Student: What is the target?

Tutor: It is a DUF6455 domain-containing protein from Paracoccaceae, possibly just one domain of it. The site is a mostly helical surface that mixes nonpolar patches with arginines.

Student: The target sequence is MIGYSETPLAWGLTRGMARVLGVNLAAAVVEGWLSRKELGHLVDRCEACSQKAACSAWLATAAGGPCPPVFCPNKSALEVLSLRH

The starting design, a 94-residue minibinder, is SNHSAYNRPIIPMDEKDMKDDIILFMLDMKEDLKDGKISKKEALKKILEVEDKLIEQFRNFLLANGISKKEVDRMVKKAKIILKKEAIAFVKKQ

This is the structural model for those sequences.
Amino acid sequence: MIGYSETPLAWGLTRGMARVLGVNLAAAVVEGWLSRKELGHLVDRCEACSQKAACSAWLATAAGGPCPPVFCPNKSALEVLSLRH
Amino acid sequence: SNHSAYNRPIIPMDEKDMKDDIILFMLDMKEDLKDGKISKKEALKKILEVEDKLIEQFRNFLLANGISKKEVDRMVKKAKIILKKEAIAFVKKQ
Repeated sequence: MIGYSETPLAWGLTRGMARVLGVNLAAAVVEGWLSRKELGHLVDRCEACSQKAACSAWLATAAGGPCPPVFCPNKSALEVLSLRH
Repeated sequence: SNHSAYNRPIIPMDEKDMKDDIILFMLDMKEDLKDGKISKKEALKKILEVEDKLIEQFRNFLLANGISKKEVDRMVKKAKIILKKEAIAFVKKQ
């Protein structure tokens, strides 16, 4: 279950961080760059993250910067995804 | 297709996000159908339930962004028709 009723905040933050790097997570899954299971792990890490308020604030002010904040548990995974086209 | 002046709630539900979330859920249903875990009738019911929830979030997003109730109602009605038709077609192909 992703992107709707059960973990809407975690999903929104995960999707938002992916957007910073120009990654559309649904497209990545459809195109085979990201498995459905791997997507679930990204959302789970975000759900367990203790820095959601800081993440939310950072996303609200993001100016299309090139990288997620250091505190993001998905930083390296999302950066790897951004290298695939 | 980038953000720009995204001063709205962090959990986005614009039309593209709604469609992407529905696609991800339909891929889950495709796997469950392939594994024999659910019937086509059950899969369609679940897809339509998810669509109803996401369409309500889409409606709320549009209202929060200042789109008039009349225009929001028109957009939501159109989205419901299109998404239901696509869900039926998707399940039939499985």

How do they meet?

Tutor: All the structures and binding effects we discuss are computed predictions, not laboratory measurements. The binder's second helix lays Asp17, Asp21 and Asp28 against the target's Arg15, Arg19 and Arg36, and Leu24 against its Trp11, Ala26, Val29 and Leu39. The binder's third helix rests on target Tyr4.

Student: How does the candidate I10F/I11V do?

Tutor: It comes out about level in the prediction, so the starting design stays. In this binder loop, Ile10 grazed the target's Gly12, Leu13 and Ser56, while Phe10 only brushes Ala60. The pose shifts, and Val11 lacks the packing Ile11 had on target Pro8 and Leu9.

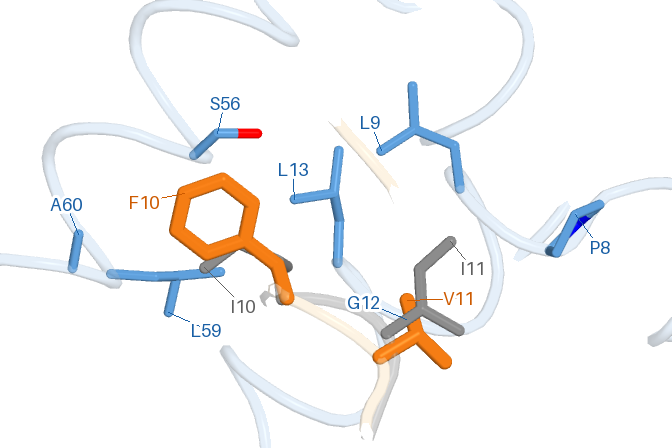
I10F/I11V near target Pro8, Leu9 and Ala60, with old side chains gray, new ones orange and target residues blue. Here and below, any dashes link polar atoms that lie close in one sampled model; some don't hold up in repeat predictions, and the text doesn't count them.

Student: What about D28Y/V72A?

Tutor: The pair is predicted to stabilize the complex and becomes the current lead. Asp28 formed a salt bridge with target Arg36; Tyr28 packs on that arginine and makes a backbone hydrogen bond with it, while binder Glu31 and Asp32 take over the charge pairing. Position 72 has no steady contact either way, though this candidate cannot separate the edits.

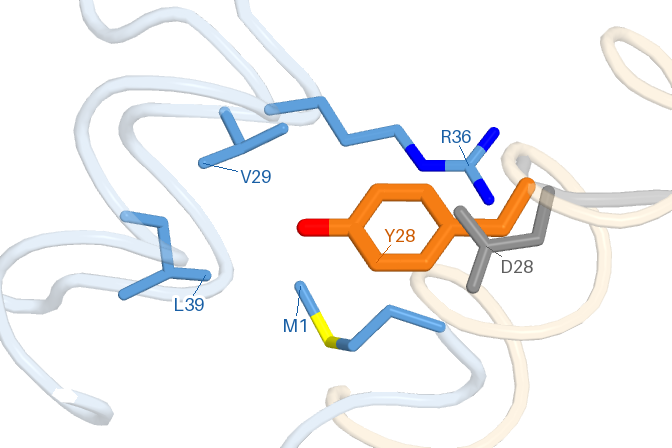
D28Y beside target Val29, Arg36 and Leu39.

Student: And P9G/I11V?

Tutor: This comes out ahead in the prediction and is the new current lead. Ile11 had only been grazing target Arg15, whereas Val11 packs on Leu9 and Gly12. The binder's first helix also engages, with His3 on target Ala60 and Tyr6 on Leu59 and Ala60. Gly9, like the proline, makes no steady contact but may let the loop settle differently. The credit belongs to the pair.

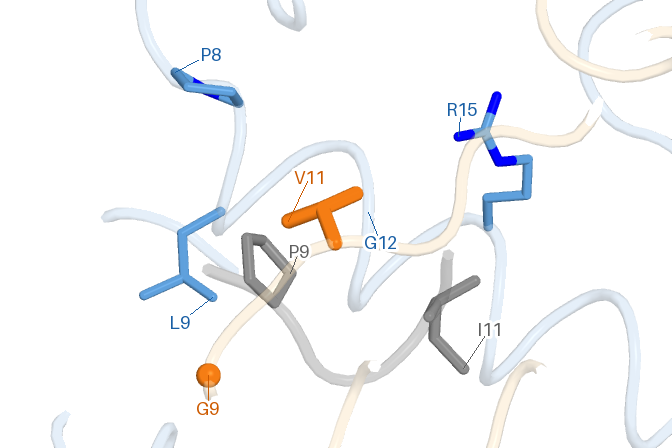
P9G/I11V near target Leu9, Gly12 and Arg15, with the old binder laid onto the new pose.

Student: What does F25E do?

Tutor: It is predicted to destabilize the complex greatly. Phe25, in the second helix, lightly touched target Ile2 and Tyr4. Glu25 packs on Ile2, but the pose shifts and binder His3, Tyr6 and Val11 lose contacts. Perhaps the ring supports the binder's own fold in a way a charge cannot.

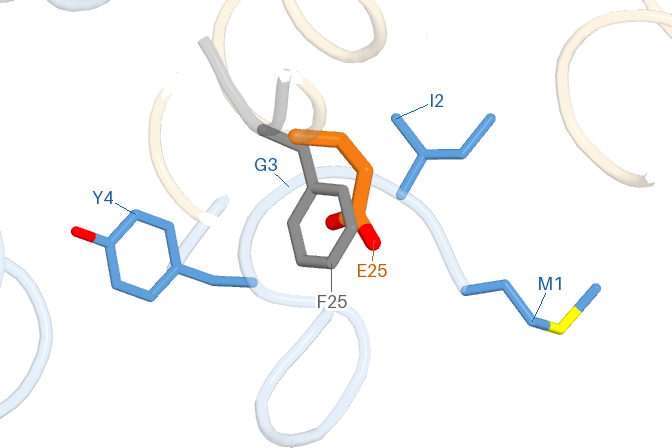
F25E beside target Ile2 and Tyr4.

Student: Then M13Q?

Tutor: It comes out behind in the prediction. Both side chains merely brush target Arg15 from the loop, so the local contact explains little. The pose moves, however, costing packing by binder His3, Tyr6 and Val11.

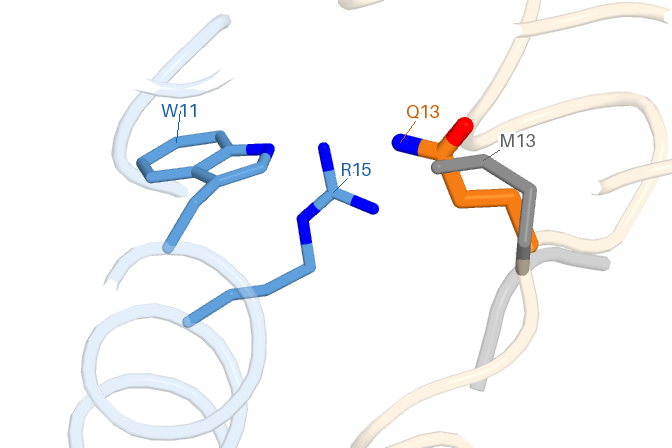
M13Q near target Trp11 and Arg15.

Student: How about V11E?

Tutor: The prediction puts it behind the current lead. Glu11 trades valine's packing on target Leu9 and Gly12 for a salt bridge with Arg19. The pose shifts, and binder Pro12 loses its backbone hydrogen bond to target Arg15. The charge seems to draw the loop off its nonpolar seat.

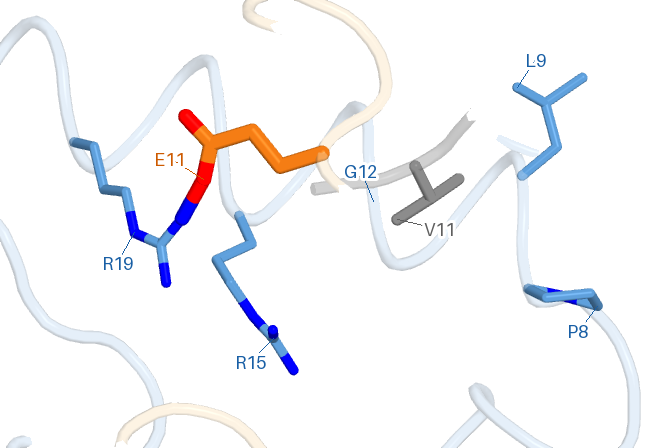
V11E among target Leu9, Gly12 and Arg19.

Student: What happens with D32H/Q57I?

Tutor: Together they are predicted to destabilize the complex severely. Asp32 paired with target Arg36, and Gln57, in the third helix, skimmed Tyr4 and Pro8. The candidate cannot be placed reliably, so its contacts are unknown. Removing the acid is a plausible cause, but either edit could contribute.

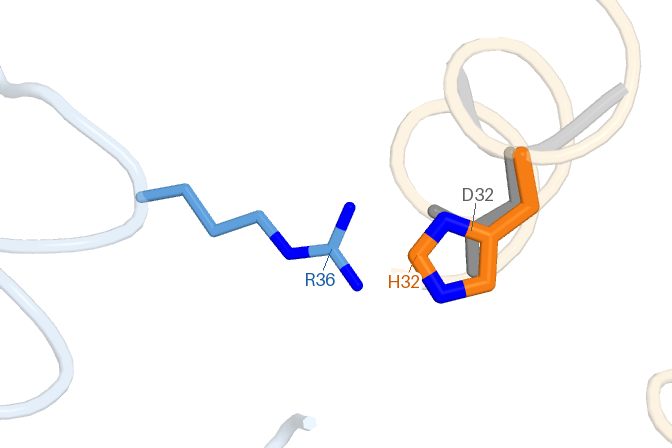
D32H beside target Arg36, with the variant laid onto the earlier pose.

Student: And M13L/D32N?

Tutor: This falls far behind in the prediction, again without a trustworthy pose. Asparagine keeps roughly the shape of Asp32 but lacks the charge that paired with target Arg36. Met13 only brushed Arg15, yet M13Q showed that position is sensitive too.

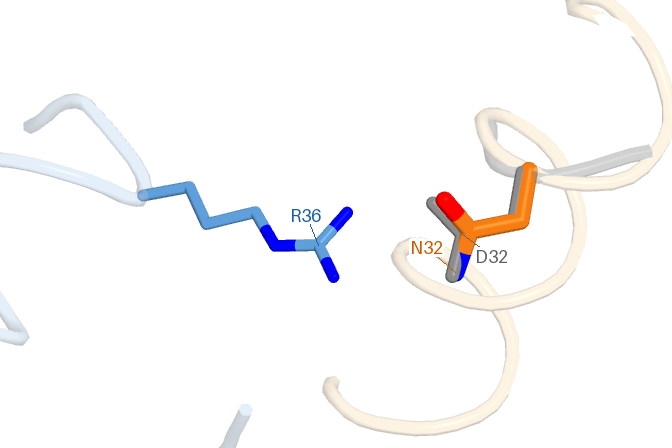
D32N beside target Arg36, with the variant laid onto the earlier pose.

Student: What of E31G/D32N?

Tutor: A large destabilization is predicted, and the binding pose is uncertain. Both acids formed salt bridges with target Arg36, and neither replacement can. Glycine may also weaken the second helix.

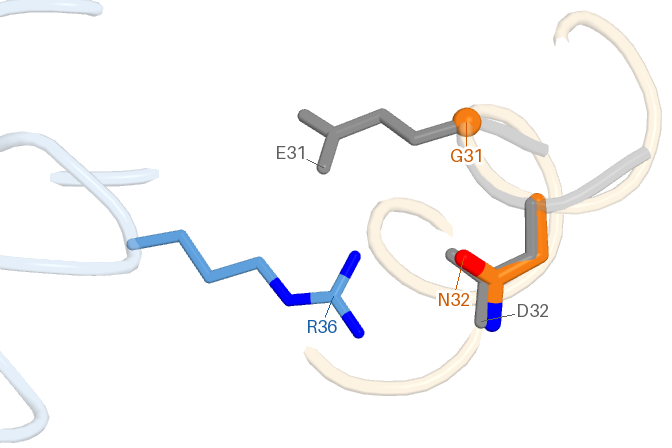
E31G/D32N at target Arg36, with the variant laid onto the earlier pose.

Student: How does P12A/E31K fare?

Tutor: It comes out far behind in the prediction, with no dependable placement. Lys31 would put a positive charge where glutamate paired with target Arg36. Alanine might also loosen the loop where Pro12's backbone bonded to target Arg15.

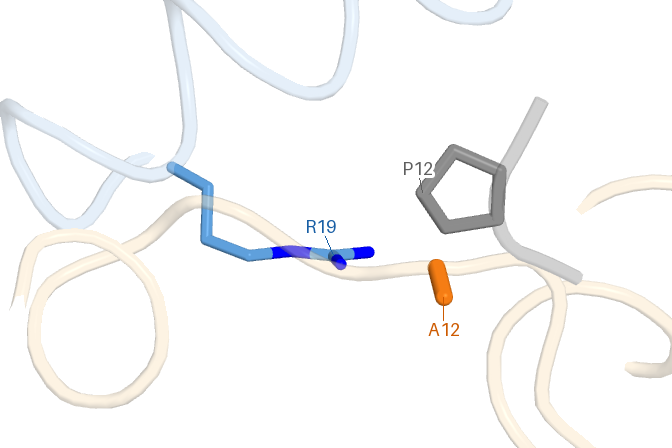
P12A near target Arg19, with the variant laid onto the earlier pose.

Student: What about V11Q/L24D?

Tutor: These edits are predicted to destabilize the complex heavily. The binder adopts a different pose, with Gln11 making no steady contact. Leu24 packed on target Ile2, Ala26 and Val29; Asp24 lies against Trp11 and Ala26 and pairs with Arg15. That salt bridge apparently cannot make up for the nonpolar packing lost at both positions.

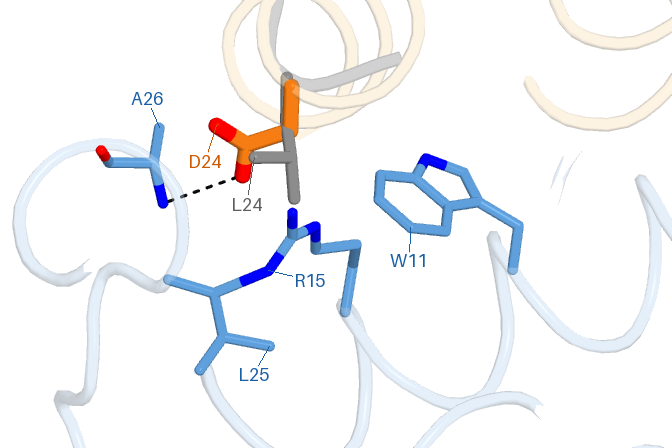
L24D near target Trp11, Arg15 and Ala26, with the old binder laid onto the new pose.

Student: And Y6F/D17Q?

Tutor: The prediction places it far behind. Without tyrosine's hydroxyl, Phe6 only skims target Leu59, Ala60 and Ala62. Gln17 still packs on target Arg15 but lacks aspartate's salt bridge to Arg19. Binder His3 and Val11 lose packing too, and either edit could be responsible.

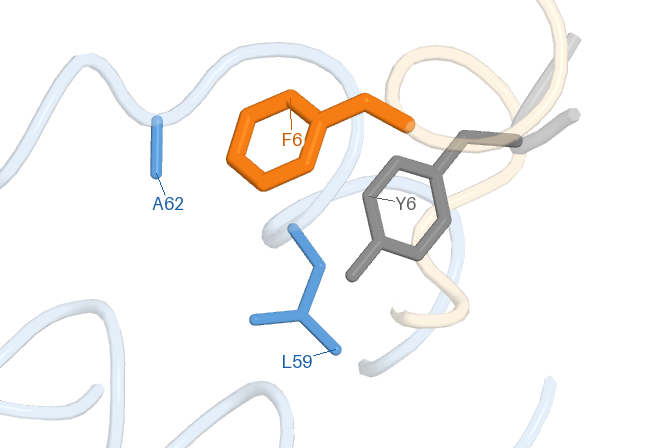
Y6F near target Leu59 and Ala62, with the old binder laid onto the new pose.

Student: What does L54V do?

Tutor: It is predicted to stabilize the complex and becomes the current lead. Leu54, in the third helix, packed on target Tyr4, while the shorter valine has no steady target contact. The contacts do not explain the gain, but that packing looks dispensable.

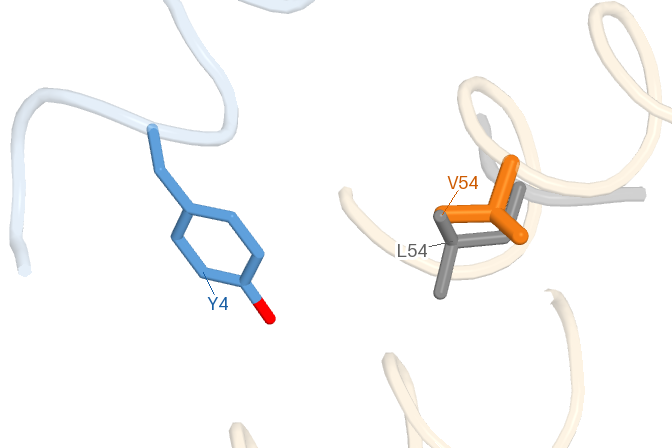
L54V near target Tyr4.

Student: How about H3V/D17W?

Tutor: It comes out far behind in the prediction. His3 hydrogen-bonded to the backbone of target Ala60 and packed on Ala62; valine's side chain cannot make that bond and just grazes Ala62. Trp17 packs on target Arg15 and Arg19 and makes a backbone hydrogen bond with Arg15, but loses the salt bridge. The pose shifts, and binder Tyr6 loses its packing.

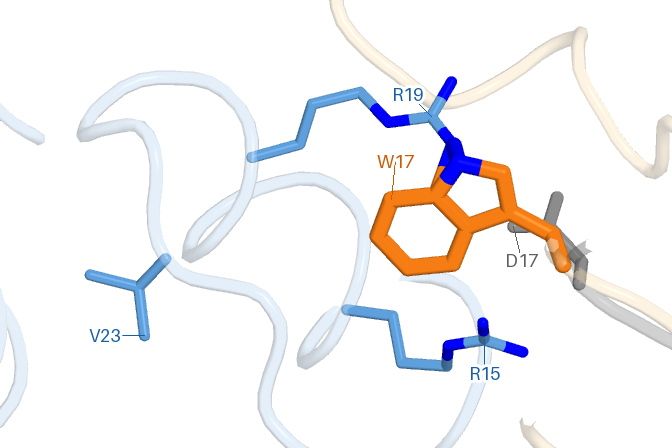
D17W beside target Arg15 and Arg19.

Student: And Y28D/V50I?

Tutor: Strong destabilization is predicted. Asp28 swaps packing on target Arg36 for a salt bridge. In the third helix, Val50 grazed target Ser5, whereas Ile50 packs on Met1. The pose shifts and the first helix loses contacts with target Leu59 and Ala60.

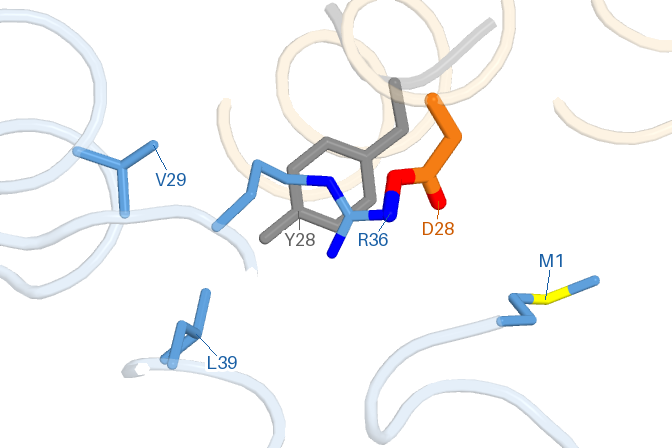
Y28D among target Met1, Val29 and Arg36.

Student: What does Y28D do alone?

Tutor: By itself it is predicted to destabilize the complex greatly. Asp28 pairs with target Arg36, but binder Glu31 and Asp32 lose their salt bridges to it, and Leu27 leaves target Val29. Gains elsewhere, including binder Leu24 on target Trp11, do not compensate. Tyrosine probably holds the arginine where the neighboring acids can reach it, while aspartate competes with them.

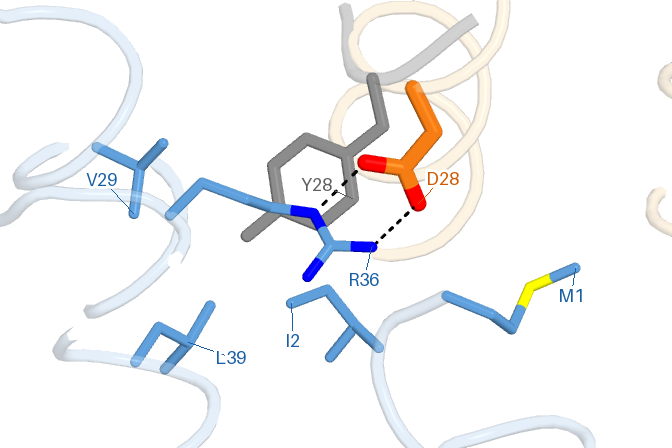
Y28D near target Val29, Arg36 and Leu39.

Student: What about I23T/Y28D?

Tutor: This lands far behind in the prediction. Thr23, like the isoleucine, only brushes target Val30, and Asp28 again replaces packing on Arg36 with charge pairing. The pose moves, and binder His3 and Tyr6 lose contacts. Y28D alone could account for a drop this large.

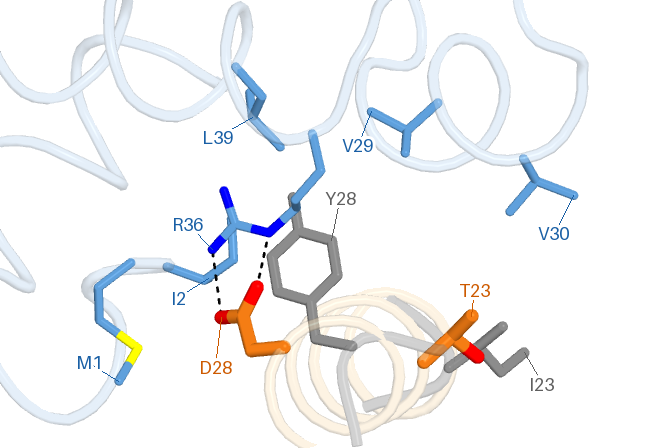
I23T/Y28D near target Val30 and Arg36.

Student: And S4L/Y28D?

Tutor: The pair is predicted to destabilize the complex sharply. Neither serine nor leucine at binder position 4, in the first helix, contacts the target steadily. As Asp28 pairs with target Arg36, binder Glu31 loses that partner and Leu27 leaves target Val29 and Val30, much as with Y28D alone.

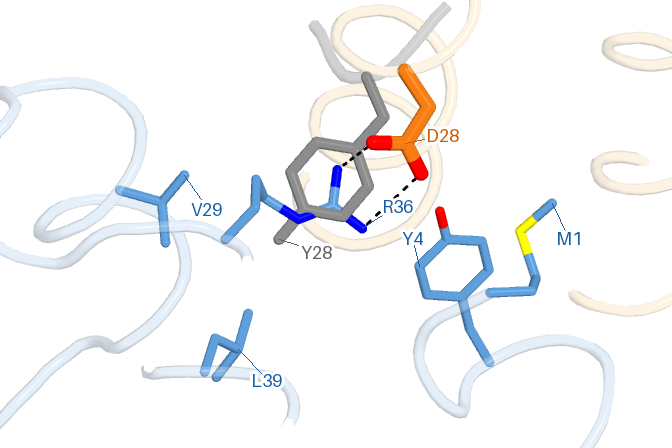
Y28D near target Tyr4, Val29 and Arg36.

Student: How does V11Y/P12D do?

Tutor: It comes out far behind in the prediction. Tyr11 keeps valine's packing on target Leu9 but not on Gly12, and Asp12 lacks proline's backbone bond to Arg15. Binder His3 and Tyr6 also lose contacts, suggesting that this loop helps position the first helix.

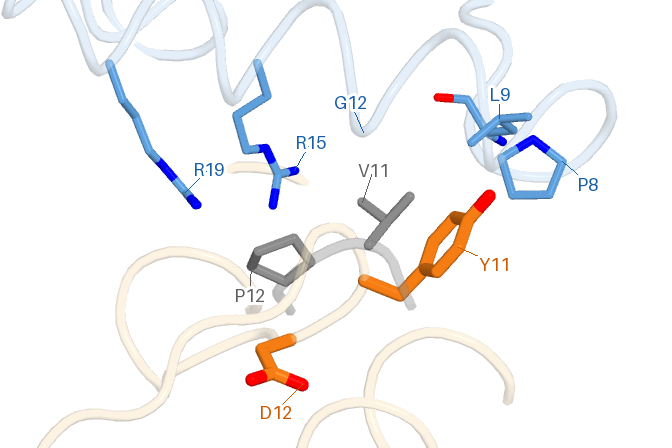
V11Y/P12D near target Leu9, Gly12 and Arg15.

Student: Which design is best overall?

Tutor: The one carrying P9G/I11V/D28Y/L54V/V72A. It comes out far ahead of the start in the prediction, with a confidently modelled interface.

Its sequence is SNHSAYNRGIVPMDEKDMKDDIILFMLYMKEDLKDGKISKKEALKKILEVEDKVIEQFRNFLLANGISKKEADRMVKKAKIILKKEAIAFVKKQ

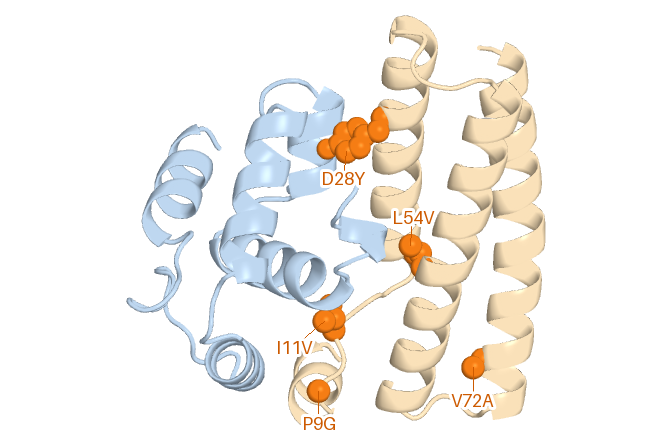
The final complex, with the target pale blue, the binder pale orange and side chains that differ from the start as orange spheres.

Student: So what does this target want from a binder?

Tutor: The predictions favor a helix that combines acids with nonpolar packing. Binder Asp17 pairs with target Arg19, Asp21 engages Arg15 and Trp11, and Asp20 hydrogen-bonds to Asn24. Binder Leu24 and Leu27 cover the target's Ala26, Val29 and Val30. At target Arg36, the favored arrangement is tyrosine at binder position 28 with acids at 31 and 32. Positions 20, 21 and 27 were never edited, so their roles rest on contacts alone.

The predictions also favor a loop with compact, nonpolar Val11 on target Leu9 and Gly12, and Pro12's backbone bonded to target Arg15. Beyond it, binder His3 supplies a hydrogen bond and Tyr6 an aromatic ring at the target's Leu59 to Ala62 patch.

They disfavor acids at binder positions 11, 25 and 28, and glutamine at 13. Removing the acids at 17, 31 or 32, or charging position 24, also looks costly, though those edits always came with another. Above all, avoid adding a salt bridge at the expense of the packing around it.